Designing a minibinder against minor tail protein

The target is minor tail protein: MPRVALTVTQLTRAGVAAPTPANGDPVNNHSVQNNGRVFLLVQNAGTTVPRTLTLRLPGVTDGQAITPRTVELATETERYIGPFPVDQYGSILQIDVDNAELKLSAFGI

The starting binder is: NNYYSEEKKGLITTIKIYSGMIDLMIEYMSKEELQDIKKKLEELKKDAKSLPKEYTIELDKMLKRLDKRLEAMQ

The predicted pose of the binder on its target:
């Protein structure tokens, strides 16, 4: 199933307003075009349950898939995450979310 | 939950995003990118005079980090 693409907002442009965060889609998950100069803002808008964002690492080590990177967010918290080197994360950053209470924004420099 | 105008809310959000960017990316920025960001933070600082003082203090901290990084690249 195709992942929902996040738009990368370039912060080097003068006067760019902050975009509205995207709702996490735990059914389809997300992708970001990644040139190695991207970072994420991830927000848990929930009040009761910690939520987990998962970053997929493409490739294999000794024929086995690489263990994904997980990031847990406590209720009503936010995290800035990045950068994502292309040799580790690929040119398409693959992001899984466990719930729509995770709100996602992608930024580039 | 905020009593700020849309303009002031946008400024606060922008300051927070730049702070996060600098925390994560400062070592990956070129000298030219650091100088461009410095110019933008100086412009933001002018606009931030209408905000609580804590935002100007945060912008000054960011500017000091950029200056320190630029000095290290000479």
């Amino acid at each position: 199933m195709p992942r929902v693409a996040l738009t990368v907002t370039q912060l080097t442009r003068a006067g760019v307003a902050a975009p509205t965060p995207a709702n996490g889609d735990p059914v389809n998950n997300h992708s970001v075009q990644n040139n190695g100069r991207v970072f994420l803002l991830v927000q848990n808008a929930g009040t009761t349950v910690p939520r987990t964002l998962t970053l997929r690492l493409p490739g294999v080590t000794d024929g086995q898939a690489i263990t994904p990177r997980t990031v847990e967010l406590a209720t009503e918290t936010e995290r800035y995450i990045g950068p994502f080197p292309v040799d580790q994360y690929g040119s398409i950053l693959q992001i899984d979310v466990d719930n729509a209470e995770l709100k996602l924004s992608a930024f580039g420099i | 939950n905020n009593y700020y105008s849309e303009e002031k809310k946008g400024l606060i959000t922008t300051i927070k995003i730049y702070s996060g960017m600098i925390d994560l990316m400062i070592e990956y920025m070129s000298k030219e990118e650091l100088q461009d960001i410095k110019k933008k933070l100086e412009e933001l600082k002018k606009d931030a005079k209408s905000l609580p003082k804590e935002y100007t203090i945060e912008l000054d901290k960011m500017l000091k980090r950029l200056d320190k990084r630029l000095e290290a690249m000479q």

Every structure and binding outcome here is a computed prediction, and none comes from an assay.

1. The first mutant combines K16I in the binder's helix 1 with E33Q and K40E in helix 2. By the model, it is far less likely to bind than the start, our baseline. A backbone hydrogen bond to target Y80 disappears, as do E33's salt bridge to target R37 and K40's hold on target loop residues T12 to A14. Any of these losses could matter.

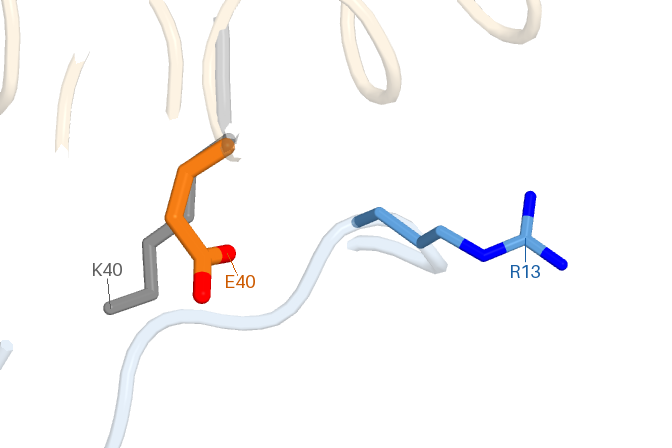
K40E beside target R13, with the old binder laid onto the new pose, the old side chain gray, the new orange and target residues blue. Throughout, dashed lines are the polar contacts of just the one model drawn; the text goes by what most predictions agree on, which may be fewer bonds.

2. Next come G20S and L24V in helix 1, with L44I in helix 2. Predicted binding becomes far less likely. The baseline's L24 lies against target F39, Y80, I81 and G82. Valine may be too short for that patch, but the mutant cannot be placed reliably, so its contacts are unknown.

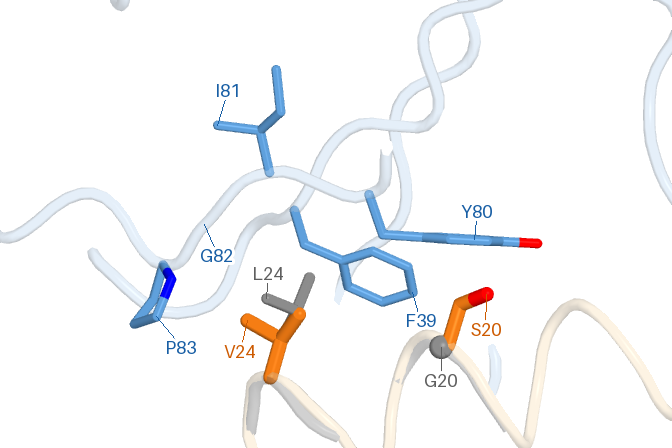
L24V and G20S, laid onto the baseline pose, near target F39 and Y80 to P83.

3. This mutant carries Y18K and M21H in helix 1 and M29Q in the following loop. It is far less likely to bind, by the model, and finds no dependable pose. Y18 hydrogen-bonds to target L11's backbone, while the methionines between them cover target L11, F39 and I109. Polar replacements probably suit that greasy surface poorly.

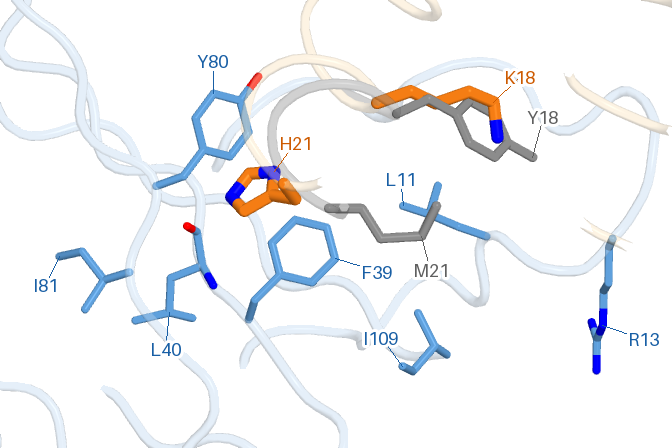
M21H and Y18K, laid onto the baseline pose, around target L11, F39 and I109.

4. M21I joins L44I and, in helix 3, E71K. The model makes binding far less likely and leaves the docking uncertain. Of the three original residues, only M21 steadily touches the target, making its swap the natural suspect.

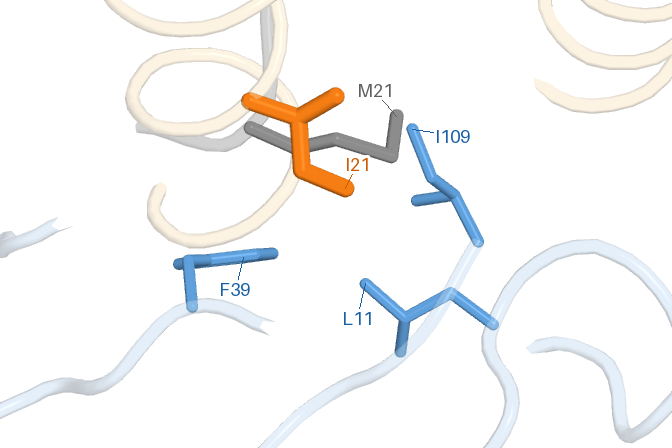
M21I with target L11, F39 and I109.

5. Now K16I stands alone, and the mutant is predicted to be far less likely to bind. No convincing pose emerges. K16 bonds to target Y80 through its backbone, which isoleucine also has, so the contacts don't explain this. Perhaps the lost charge matters, or isoleucine's branching near the backbone unsettles the helix.

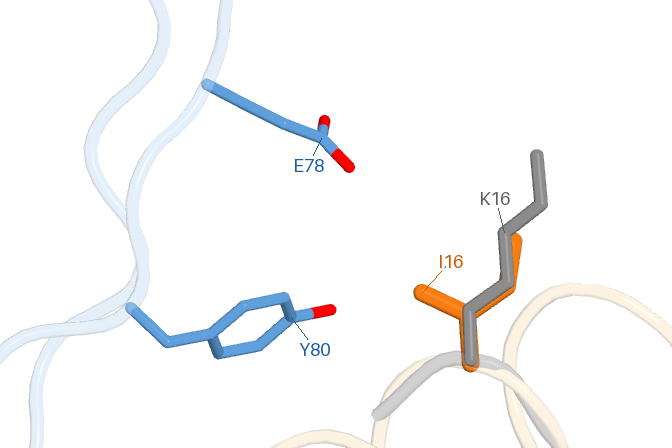
K16I, laid onto the baseline pose, near target E78 and Y80.

6. The loop swap M29L makes the design more likely to bind, by the model, and gives a new baseline. Leucine only grazes target I109, where methionine packs, so local contact is no explanation. A shift elsewhere may be: binder I17, Y18 and L44 gain packing against target F39, L11 and A14 respectively, although binder M25 and K40 lose some.

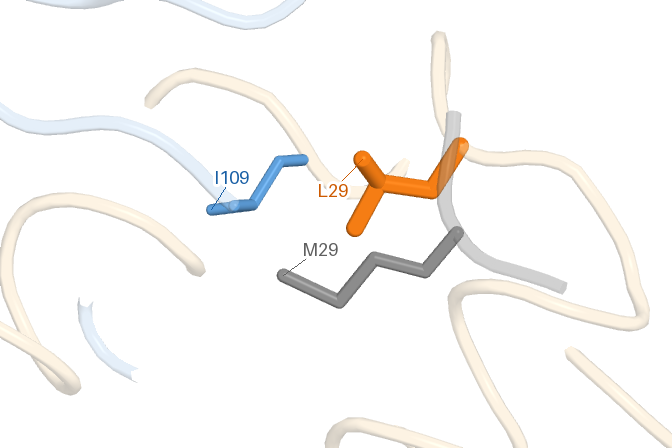
M29L beside target I109.

7. M21I returns by itself, and modelled binding is far less likely. Isoleucine meets the same target residues as methionine, L11, F39 and I109, while binder L44 leaves target A14 and binder I37 reaches target I109. These contacts offer little explanation. Methionine's flexible, unbranched shape may simply fit better.

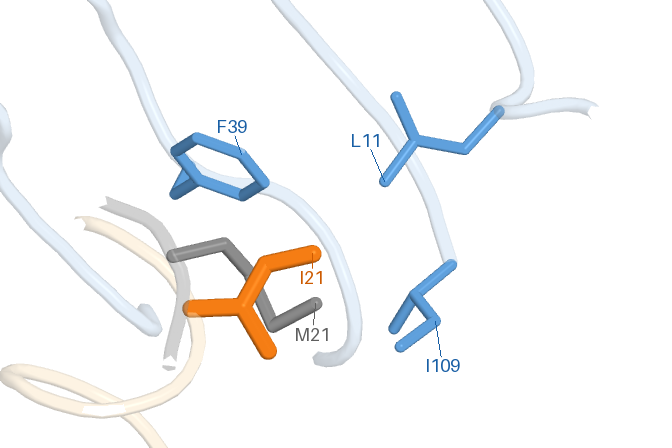
M21I among target L11, F39 and I109.

8. Here L29F in the loop accompanies E43G and L44V in helix 2. The model rates this mutant far less likely to bind. Phenylalanine rests on target I109, but the shorter V44 loses target A14, and position 43 has no lasting contact either way. Adjacent glycine and valine might also weaken the helix.

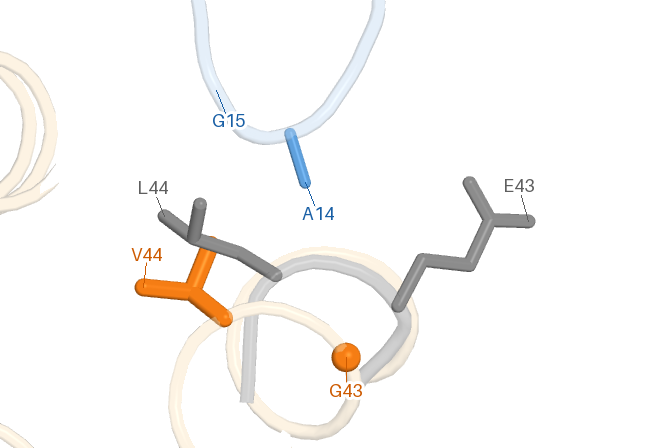
L44V and E43G near target A14 and G15.

9. M25I in helix 1 comes with I37V and E43G in helix 2. Binding is more likely, by the model, and all three enter the baseline. I25 keeps target F39 and trades target P83 for I109, while binder L29 picks up P83. V37 and G43 only brush the target. Rearranged hydrophobic packing may outweigh the loss of binder E33's salt bridge, though no single swap can be credited.

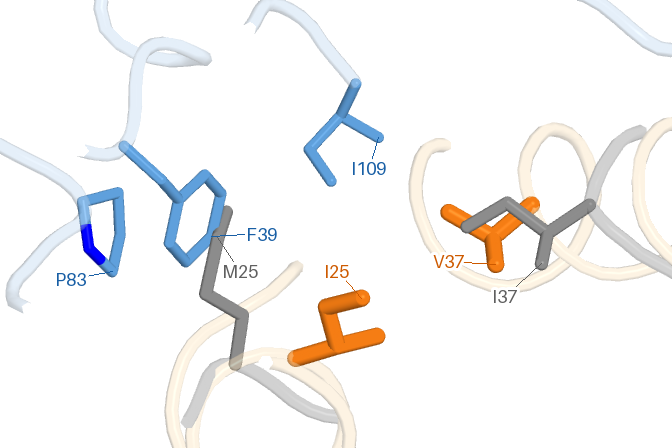
M25I and I37V with target F39, P83 and I109.

10. The next mutant has T14V in helix 1, L29F in the loop and D47N in helix 2. It is predicted to be more likely to bind and becomes the baseline. V14 exchanges a hydrogen bond to target V16's backbone for packing, and binder G10 now bonds to V16, backbone to backbone. F29 spreads across target R37, F39, P83 and I109, a patch that plausibly suits a broad ring. N47 bonds to the backbone of target R13, a residue aspartate only skims. Each swap could contribute.

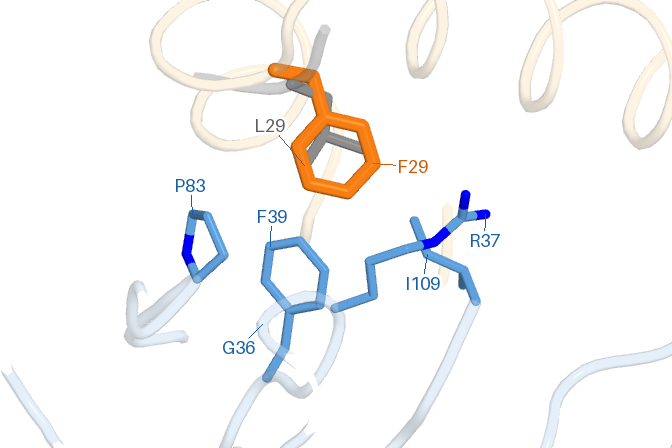
L29F with target G36, R37, F39, P83 and I109.

11. V14T and L24V are combined with K53G in helix 3. By the model, binding is far less likely. Threonine recovers its bond to target V16, and position 53 stays off the interface. V24 keeps target F39 but loses Y80, I81 and G82, suggesting that leucine's reach matters.

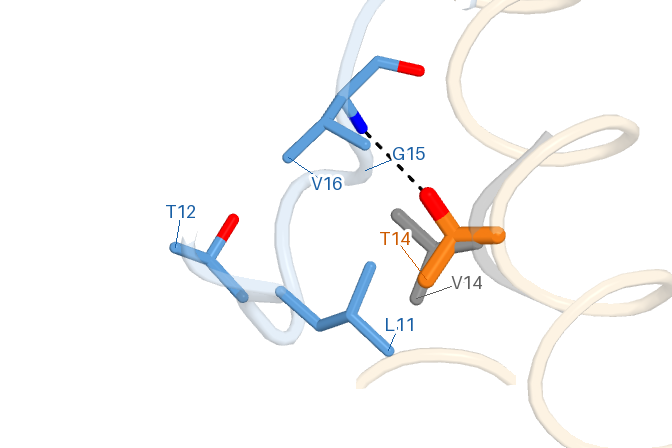
V14T beside target L11, T12, G15 and V16.

12. With V14W alone, the design is far less likely to bind in the prediction. Tryptophan lies against target L11, T12, A14 and V16, a wider area than valine covers, yet binder G10 loses its backbone bond to V16. The bulky ring may wedge the helix away from this target loop.

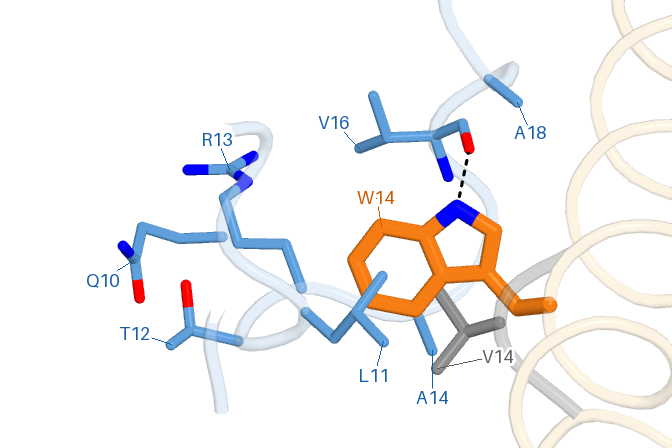
V14W along target Q10 to A14, V16 and A18.

13. This mutant puts L24R in helix 1 and K40V and N47K in helix 2. The model finds it far less likely to bind. R24 bonds to target G82's backbone but gives up target F39 and Y80 and sits near target R69, which probably repels it. V40 removes a positive charge near target R37 and leans on target R13, while K47 forfeits asparagine's hydrogen bond.

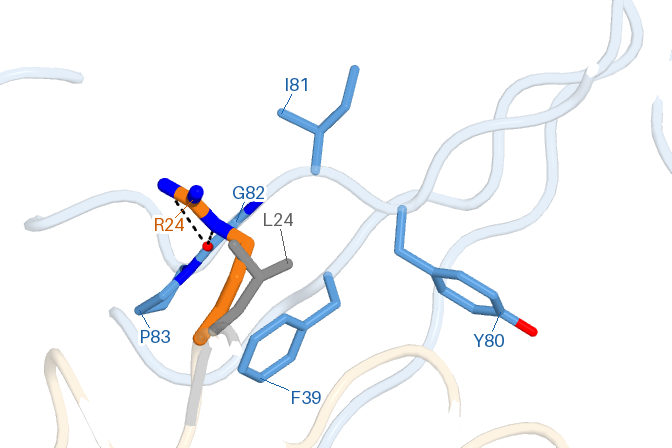
L24R near target F39 and Y80 to P83.

14. Y18F, L24V and K40H together leave the design far less likely to bind, by the model. F18 preserves tyrosine's packing against target L11 and I109, and H40 makes only glancing contacts. V24 loses target Y80 and I81. Every mutant containing L24V fares badly, although none isolates it.

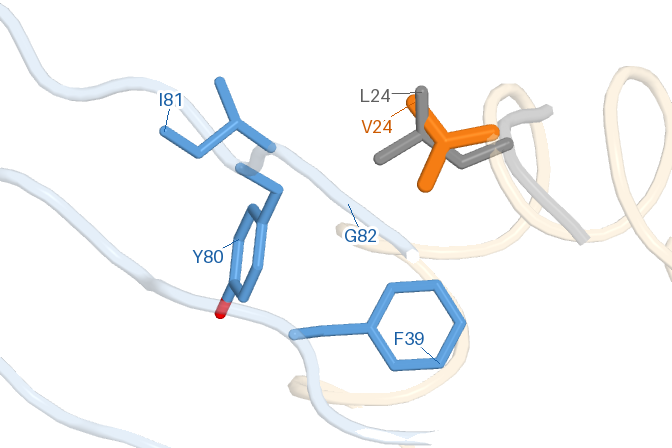
L24V with target F39, Y80, I81 and G82.

15. D36Q, alone in helix 2, is about as likely to bind as the baseline in the model, so the baseline stays. The salt bridge to target R37 goes, but binder K40 also ceases to crowd that arginine with a like charge. The two effects may cancel.

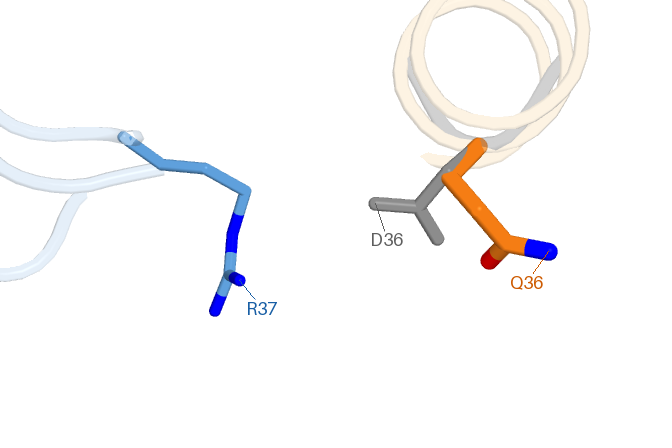
D36Q beside target R37.

16. F29A in the loop is paired with D36H and L44M in helix 2. Predicted binding is less likely. Alanine loses all of the ring's contacts, and binder M21, L24 and I25 each shed some packing. H36 replaces the salt bridge with hydrogen bonds to target R37 and I109, and M44 keeps leucine's contact with target R13, apparently without making up the difference.

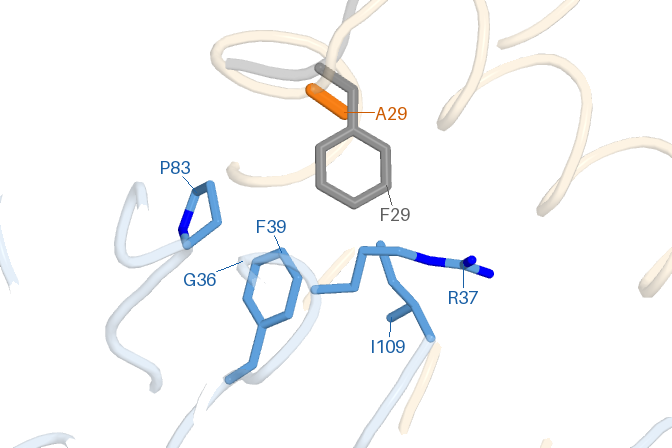
F29A with target G36, R37, F39, P83 and I109.

The best design is mutant 10, which carries T14V, M25I, M29F, I37V, E43G and D47N. By the model, it is far more likely to bind than the start.

Its sequence is: NNYYSEEKKGLITVIKIYSGMIDLIIEYFSKEELQDVKKKLEGLKKNAKSLPKEYTIELDKMLKRLDKRLEAMQ

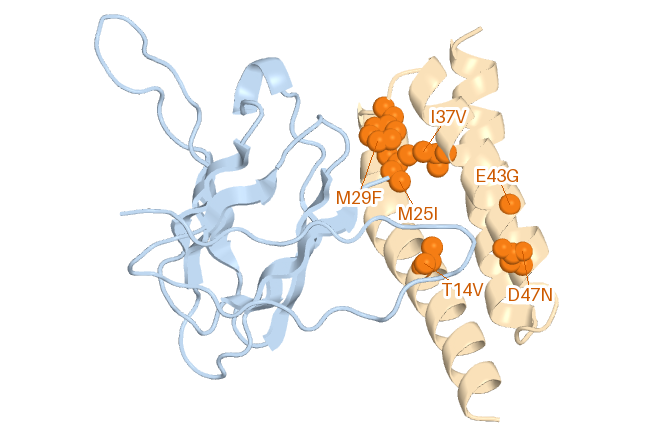
The final complex, with the target pale blue, the binder pale orange and side chains that differ from the start as orange spheres.

The predictions favor a hydrophobic face on helix 1 that covers target L11, F39, Y80 to P83, F107 and I109. In the binder, that means I17, Y18, a flexible methionine at 21, leucine's reach at 24, I25 and Y28, followed by an aromatic ring at 29. Against the target loop from R13 to V16, they favor a compact binder residue at 14, leucine at 44, and hydrogen bonds to the target's backbone from G10 and N47. Several of these preferences rest on combined swaps, and individual salt bridges to target R37 appear dispensable.

The clearest swaps to avoid are K16I, M21I and V14W, each strongly disfavored alone. With less certainty, the predictions also argue against polar residues on the hydrophobic face, valine or arginine at 24, and alanine at 29.